User: The target is a bacterial transposase IS200-like domain-containing protein.

Target sequence: MGRYPRIEYNGGMYHVISRGNNREHILKESSDKQYFIDQVKEFKNPFGLKIFGYVLMDNHYHFLLQTTNKPLHTIMHQLNNRYSKYFNKKYLRSGHVFEGRYKAILVLDERYLLKT

Starting antibody Fv, with heavy (H:) and light (L:) chains each numbered sequentially: VH: DVQLQESGPSLVKPSQTLSLTCSVTGDSISDGYWSWIRKFPGNRLEYMGYVFEYGFIVYNPSLKSRISITRDTSKNQYYLDLNSVTTEDTATYYCANRVGDYWGQGTLVTVSA VL: DIVLTQSPATLSVTPGNSVSLSCRASQSINIFLHWYQQKSHESPRLLIKAASERMSGIPSRFSGSGSGTDFTLSINSVETEDFGMYFCQQLGGFPFTFGGGTKLEIK

The two are predicted to dock like this:
């Protein structure tokens, strides 16, 4: 089975980046950004998610996160599903809101950051 | 090879802003983590913050009201501004790639009247 | 903040003997710990990352072990160039705090 493995550790700290399909604006209004961050904040207690910083742009988001009890992929799956349902209903569309798999860079993992 | 070099004044008066520049060669500051770390007299090290890809910035909460980290990718430089300094900010300031893989030589900044 | 406690504060050793330096974290940090050496008037030098991964160019007499809260840097057959300060740093929570250091000195 040829699947690219994602490196996940209990207690791992990640830079997480995701963007909209075809560079579309997926966080179009202040209320969309507020809904998105409110959903992330609701995961803190149930999932043991720690948030150290974030940026919400019209066409992508970026987080510094730490997982404590649920794996990153589980958290991201639920977050993106909630936002996609909200976005599609609000803007009367269907289909995927986010482009592919999110990019996650483990702070400890140096493969991407060891360039020299 | 990646090289980092700190520059700026070595003496700053209390209540002023401490401003330092890190000049980077051998890698682009557009990728990865670019940090400021300081070492106080008595060998205590403090991680101050970093700038990451897309200009994403993270600050140590103990400094959040006073610190600013910025960058200029066209000059391959990133900067530290620390506002309202006191004598307790006297330290050797280092820039570093990632969380400590490559370090500059460090610059001693003394805060005194 | 996650506190790292290094012990002993000073370790006196005759060259040729082996030593172990301790770093203990106030909470679990998995393997997210780095070890640095800093000699007088020099910048810190990363020796070991992720508790046990020796950096390129670091002599094999240096090794790291541990996970969770208890970590050890071992130096087999200490050489004269090994004297100086040793710091641990955790990357298991932000800010990325450092230990207070262990001074390795000639006996």
């Amino acid at each position: 089975m040829g699947r690219y493995p994602r490196i996940e550790y209990n207690g791992g700290m990640y830079h997480v980046i995701s963007r909209g399909n075809n560079r579309e604006h997926i966080l179009k209004e202040s209320s969309d950004k507020q809904y998105f961050i409110d959903q992330v904040k609701e995961f803190k207690n149930p999932f043991g998610l720690k948030i150290f910083g974030y940026v919400l742009m019209d066409n992508h988001y970026h987080f510094l996160l730490q997982t404590t009890n649920k794996p990153l992929h589980t958290i991201m799956h639920q977050l993106n599903n909630r936002y996609s349902k909200y976005f599609n209903k609000k803007y009367l569309r269907s289909g995927h809101v986010f482009e592919g798999r999110y990019k996650a860079i483990l702070v400890l993992d140096e493969r991407y950051l060891l360039k020299t | 090879d990646v090289q980092l070099q700190e520059s700026g004044p070595s003496l700053v008066k209390p209540s002023q802003t401490l401003s330092l520049t890190c000049s980077v060669t051998g890698d682009s500051i557009s990728d990865g983590y670019w940090s400021w770390i300081r070492k106080f007299p008595g060998n205590r090290l403090e991680y101050m913050g970093y700038v990451f890809e897309y200009g994403f910035i993270v600050y140590n909460p103990s400094l959040k009201s006073r610190i600013s980290i910025t960058r200029d990718t066209s000059k391959n430089q990133y900067y530290l501004d620390l506002n309202s300094v006191t004598t307790e900010d006297t330290a050797t300031y280092y820039c570093a790639n990632r969380v400590g893989d490559y370090w500059g030589q460090g610059t001693l900044v003394t805060v005194s009247a | 903040d996650i506190v790292l406690t290094q012990s002993p504060a000073t370790l006196s050793v005759t060259p040729g003997n082996s030593v172990s330096l301790s770093c203990r974290a106030s909470q679990s940090i998995n393997i997210f710990l780095h070890w640095y050496q800093q000699k007088s008037h020099e910048s810190p030098r990363l020796l070991i990352k992720a508790a046990s991964e020796r950096m390129s160019g670091i002599p094999s007499r240096f090794s790291g072990s541990g996970s969770g809260t208890d970590f050890t840097l071992s130096i087999n057959s200490v050489e004269t160039e090994d004297f100086g300060m040793y710091f641990c740093q955790q990357l298991g929570g932000f800010p990325f705090t450092f230990g207070g250091g262990t001074k390795l000195e000639i006996k």

Reply: All structures and binding effects here are model predictions, not experimental findings.

User: True or false: the H:G26R/H:Y33G/L:N30S/L:K49Y variant binds less tightly than the starting design, our first parent.

Reply: True, it is predicted to bind far less tightly, with no reliable pose. Glycine removes the H:Tyr33 ring that rests on target His15 and Val107, a plausible cause. However, L:Asn30, which hydrogen-bonds to the target's Asn10 backbone, changes too, along with two residues lacking steady contacts.

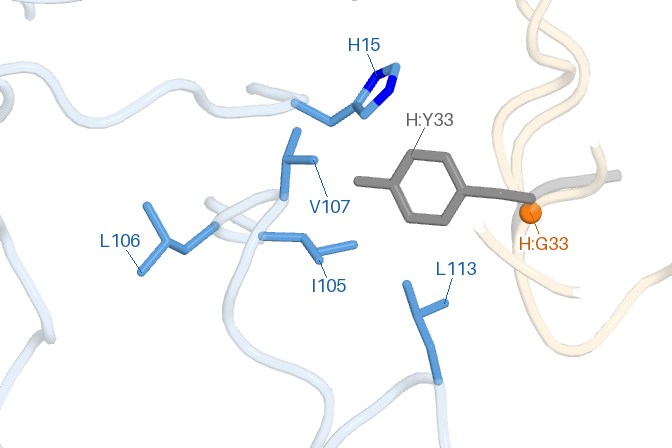
H:Y33G overlaid on the parent's pose near target His15 and Val107, with the old side chain gray, the new orange and target residues blue. Dashes in these pictures mark polar contacts in a single prediction; the discussion ignores those that don't recur across predictions.

User: Would H:D31P/H:F52R/H:Y54F/H:Y102H outcompete the parent?

Reply: No, it is predicted to lose badly, and its placement is uncertain. H:Phe52 lies against target His15, His62 and Ile105, where charged arginine may fit poorly. H:Tyr54, against target Ile17, loses only a hydroxyl; the other two positions make no lasting contact.

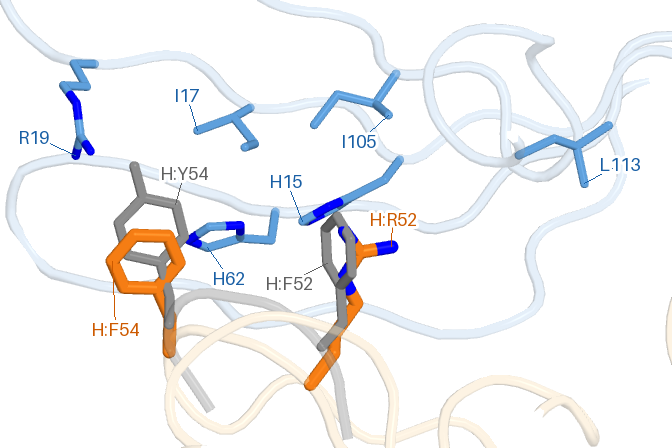
H:F52R and H:Y54F with target His15, Ile17, His62 and Ile105.

User: Good or bad for binding: L:N30D/L:G93Y?

Reply: Very bad in the prediction, which finds no dependable pose. Aspartate cannot donate a hydrogen bond as L:Asn30 may to the target's Asn10 backbone. L:Gly93 only grazes target Met13 and Gln66, but tyrosine could crowd them or strain the loop.

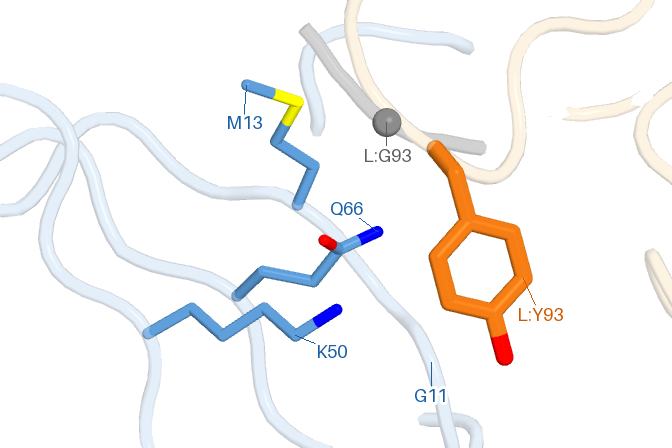
L:G93Y beside target Met13 and Gln66.

User: True or false: H:Y54E/H:G100P/L:N30R/L:E53T would cost some binding.

Reply: False; predicted binding rises greatly, and this becomes the parent. H:Glu54 trades packing on target Ile17 for a salt bridge with Arg19. L:Arg30 keeps the bond to the target's Asn10 backbone and also lies against Tyr9. L:Thr53 brushes target Leu113 and Thr116, while H:Pro100 has no steady contact.

The pose shifts: H:Arg98 loses its salt bridge to target Glu110, and L:Phe32 leaves target Gly11 and Gly12 for Leu113. L:His34 and L:Lys49 now hydrogen-bond to target Tyr112 and its backbone, respectively. This new grip may explain the gain, though no single mutation can be credited.

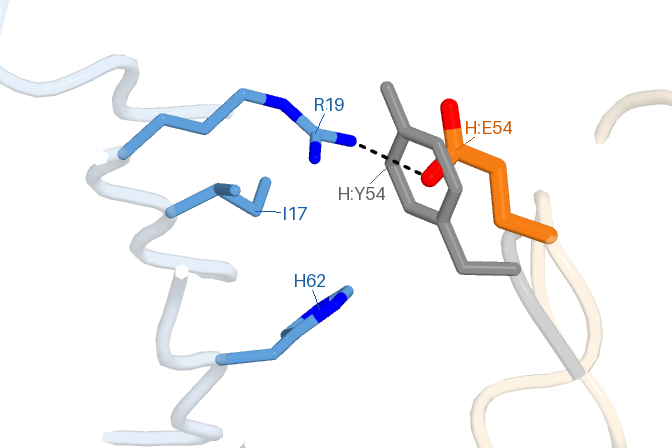
H:Y54E with target Ile17 and Arg19.

User: Does H:F56M/L:F94Y bind less or more avidly than this parent?

Reply: Much less avidly, by prediction. In CDR-H2, H:Phe56 covers target His15, Tyr54, Val55, His62 and Phe63. Methionine reaches much the same patch, but may fill it less well than a rigid ring. L:Tyr94 keeps target Phe52 and adds Leu64. Elsewhere, the light chain's hydrogen bonds to target Tyr112 and Lys115 disappear.

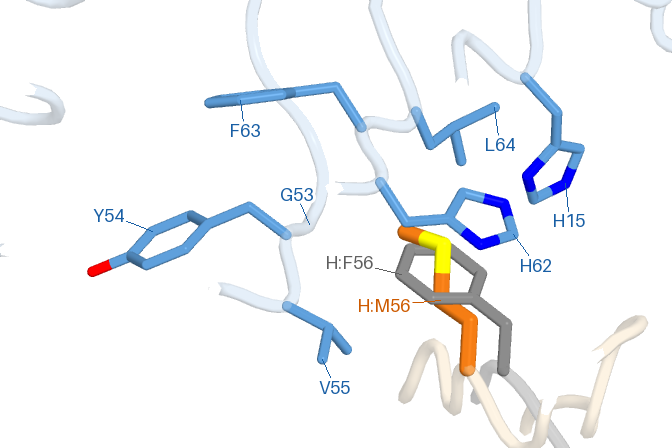
H:F56M against target His15, Val55, His62 and Phe63.

User: Does H:Y33G/L:K49R/L:G93R/L:F96L reduce binding?

Reply: Yes, the model predicts a sharp reduction and cannot place the antibody confidently. The mutations remove two rings, H:Tyr33 and L:Phe96, the latter from target Met13, and enlarge L:Gly93. They also replace framework L:Lys49, which bonds to the target backbone at Tyr112 and Lys115. Any could contribute.

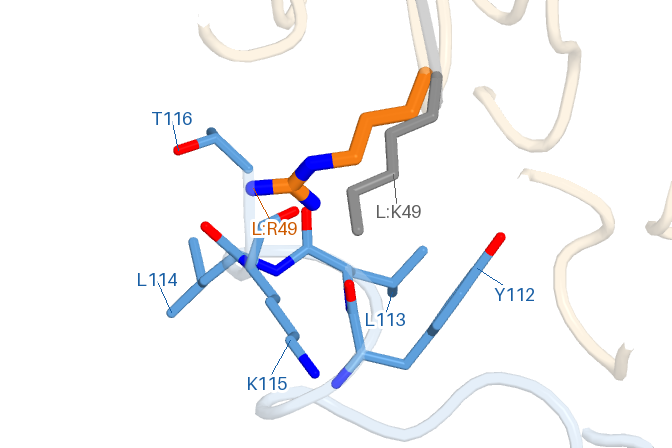
L:K49R overlaid on the parent's pose near target Tyr112 and Lys115.

User: True or false: H:Y50F/H:V58L/L:R54H/L:G92Y binds less tightly than the parent.

Reply: True, far less tightly in the model, with no trustworthy pose. Phenylalanine lacks the hydroxyl that lets H:Tyr50 hydrogen-bond to target His15. Bulkier residues may also crowd H:Val58's contact with target Leu64 and L:Gly92's backbone bond to target Gln66. L:Arg54 only skims target Thr116.

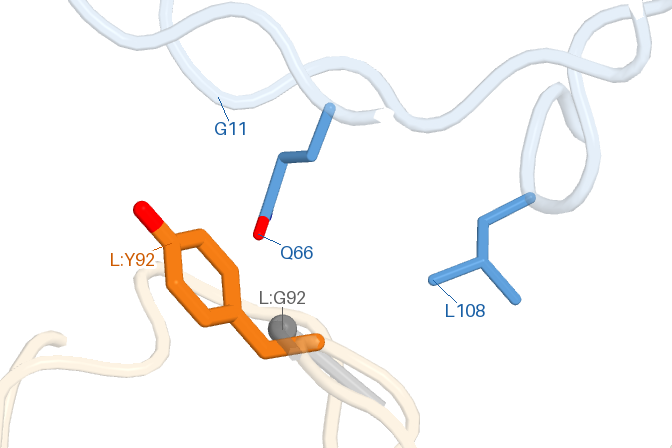
L:G92Y near target Gly11 and Gln66.

User: Would H:E53P/L:R30N outcompete the parent?

Reply: No, it is expected to lose by a wide margin. Restoring L:Asn30 preserves the bond to the target's Asn10 backbone but gives up Tyr9. H:Glu53 hardly touches target His62, yet proline may distort its loop: the pose shifts, and neighboring H:Phe52 and H:Phe56 lose target Ile105 and His15, respectively.

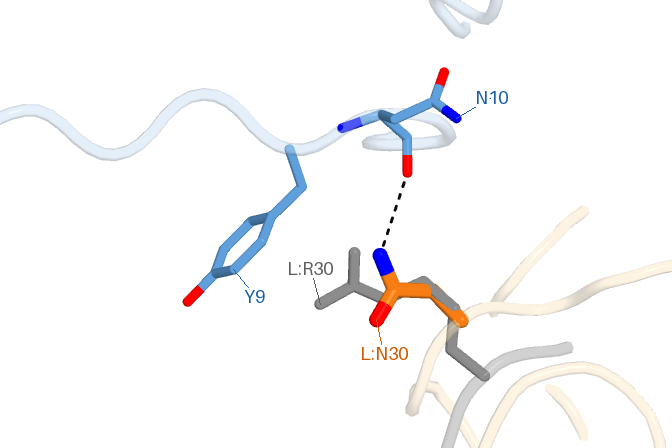
L:R30N beside target Tyr9 and Asn10.

User: Good or bad for binding: H:Y33L/L:T53E?

Reply: Bad, according to the prediction. H:Leu33 loses target His15 and scarcely reaches Val107. L:Glu53 gains a salt bridge with target Lys115, but L:Lys49 loses that residue, and L:Ser56 loses its backbone bond to target Thr116. The new charge pair apparently cannot offset these losses.

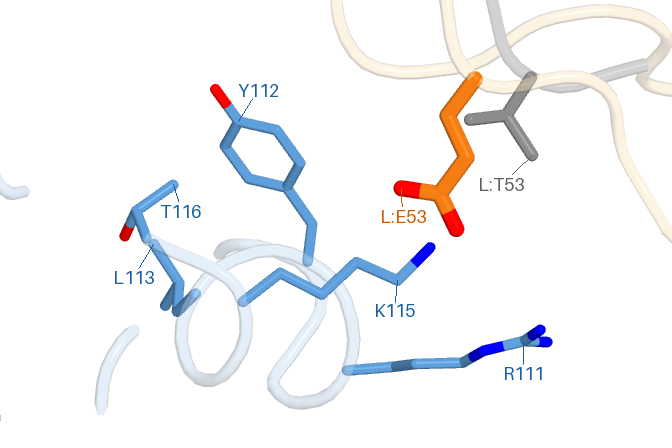
L:T53E near target Leu113, Lys115 and Thr116.

User: True or false: H:E53G/H:V58I/H:D101T/L:G92E would cost some binding.

Reply: True, the predicted loss is large. H:Asp101 in CDR-H3 hydrogen-bonds to target Tyr112; threonine loses that contact, and the light chain's bonds to Tyr112 vanish too. That probably matters more than H:Gly53 leaving target His62. H:Ile58 adds target Phe52 to its Leu64 contact, and L:Glu92 retains the backbone bond to target Gln66.

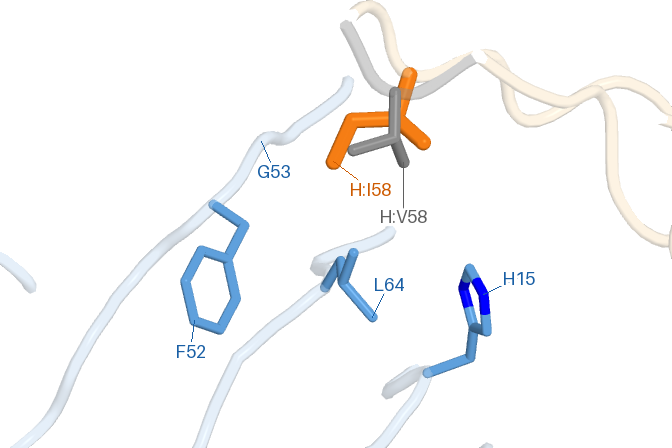
H:V58I with target Phe52 and Leu64.

User: Does H:F52P/H:F56N bind less or more avidly than the parent?

Reply: Far less avidly, the model suggests, and no convincing pose emerges. Both rings normally press on target His15 and His62. Proline constrains the backbone and asparagine is small and polar, so neither is likely to replace that broad packing.

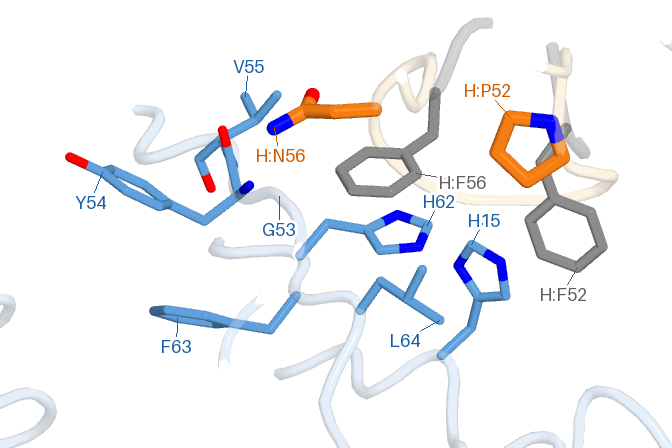
H:F56N and H:F52P overlaid on the parent's pose near target His15, Val55 and His62.

User: Does L:I29V/L:H34W reduce binding?

Reply: No, it increases predicted binding, and this becomes the parent. In CDR-L1, L:Trp34 keeps histidine's hydrogen bond and packing with target Tyr112, while its larger ring also reaches Leu113. Position L:29 has no steady contact before or after, so tryptophan is the likelier contributor, though it is not tested alone.

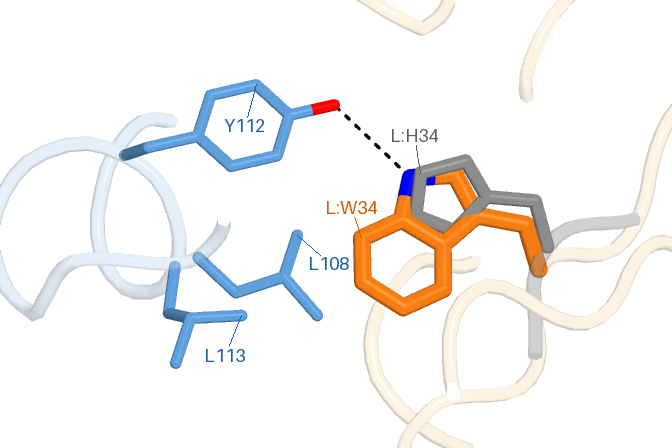
L:H34W beside target Tyr112 and Leu113.

User: True or false: H:Y33W/H:Y50G/H:F52H/L:L91M binds less tightly than this parent.

Reply: True; computed binding is far weaker, and the pose is unresolved. Three rings around target His15 change together: one grows, one disappears with its hydrogen bond, and one becomes more polar. That probably disrupts their fit, although replacing L:Leu91, against target Leu108, could also matter.

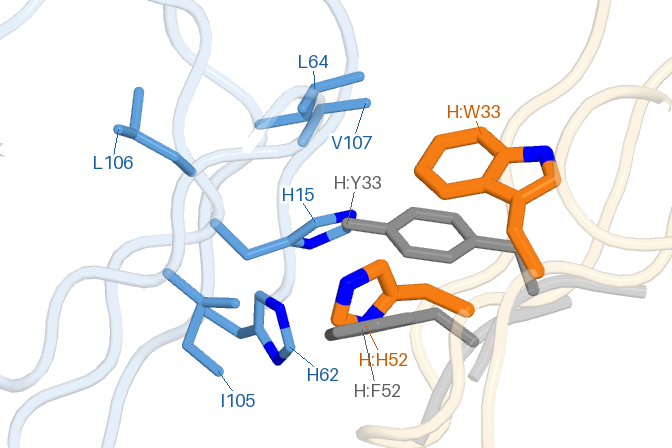
H:Y33W and H:F52H overlaid on the parent's pose near target His15, His62 and Val107.

User: Would H:Y50R/L:G92K outcompete the parent?

Reply: No, it is predicted to fall far behind. H:Arg50 loses tyrosine's bond and packing with target His15, merely brushing Val107. H:Tyr33 also loses both those residues, and H:Phe52 moves off target His62. L:Lys92 keeps the backbone bond to target Gln66, so the damage appears centered on the heavy chain.

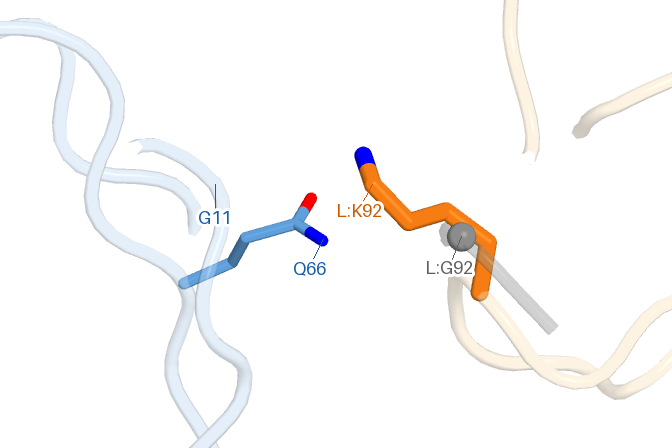
L:G92K near target Gly11 and Gln66.

User: Good or bad for binding: H:E54R/H:R98M/L:G92L/L:F94Y?

Reply: Very bad, as modelled. The mutated positions' contacts explain little: H:Met98 keeps target Tyr112 and adds Val107, L:Leu92 still bonds to target Gln66, and L:Tyr94 adds target Met13 to Phe52. H:Glu54 has no steady contact in this parent, nor does arginine. However, L:Trp34 loses target Tyr112, which may account for the drop.

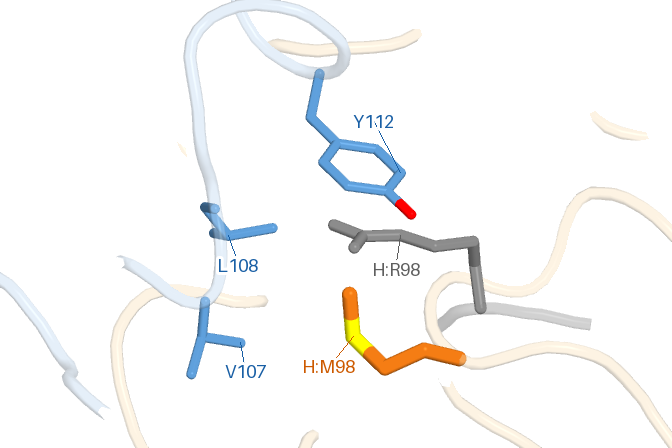
H:R98M with target Val107 and Tyr112.

User: True or false: H:F52L/H:V58A/L:F32H/L:G93S would cost some binding.

Reply: True, a large loss is predicted, with no credible pose. H:Phe52 loses its ring, and H:Val58 shrinks beside target Leu64. Histidine makes L:Phe32's position more polar amid target Tyr9, Leu108 and Leu113, while serine may restrict the loop at L:Gly93. These effects cannot be separated.

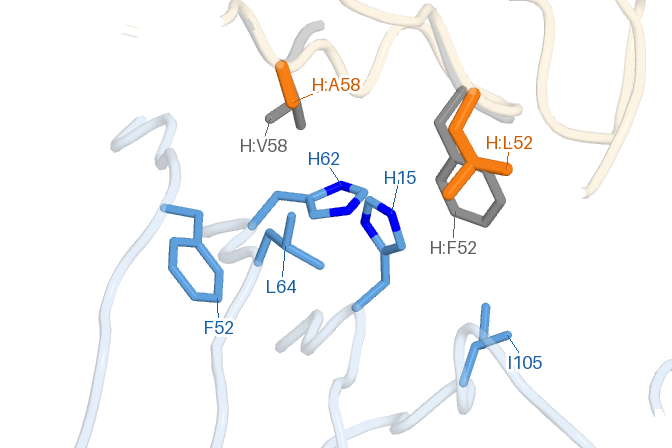
H:F52L and H:V58A overlaid on the parent's pose near target His15, His62 and Leu64.

User: Which design is best overall?

Reply: The one carrying H:Y54E/H:G100P/L:N30R/L:E53T plus L:I29V/L:H34W. It has a confidently modelled interface and far better predicted binding than the start.

Final sequences: VH: DVQLQESGPSLVKPSQTLSLTCSVTGDSISDGYWSWIRKFPGNRLEYMGYVFEEGFIVYNPSLKSRISITRDTSKNQYYLDLNSVTTEDTATYYCANRVPDYWGQGTLVTVSA VL: DIVLTQSPATLSVTPGNSVSLSCRASQSVRIFLWWYQQKSHESPRLLIKAASTRMSGIPSRFSGSGSGTDFTLSINSVETEDFGMYFCQQLGGFPFTFGGGTKLEIK

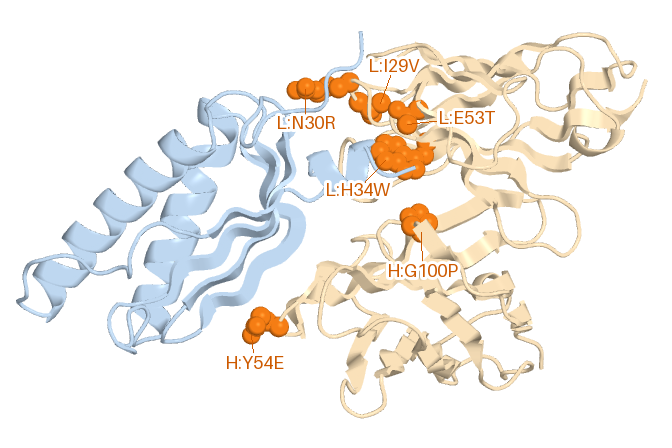
The final complex, with the target pale blue, the binder pale orange and side chains differing from the start as orange spheres.

User: What does this target want from a binder?

Reply: The predictions favor two main grips. Around target His15 and His62, they favor aromatic H:Tyr33, H:Tyr50, H:Phe52 and H:Phe56, with H:Tyr50 supplying a hydrogen bond and compact H:Val58 against target Leu64. Around target Tyr112 and Leu113, they favor L:Trp34 for packing and hydrogen bonding, H:Asp101 as another bonding partner, and L:Lys49 reaching the target backbone.

Supporting these are L:Arg30 at target Tyr9 and Asn10, hydrophobic L:Phe32 and L:Leu91 on target Leu108, and L:Phe94 and L:Phe96 on target Phe52 and Met13.

The predictions discourage replacing the heavy-chain rings at His15, enlarging L:Gly92 or L:Gly93, and gaining contacts at the expense of target Tyr112. Because every step combines mutations, these preferences for individual positions remain inferences.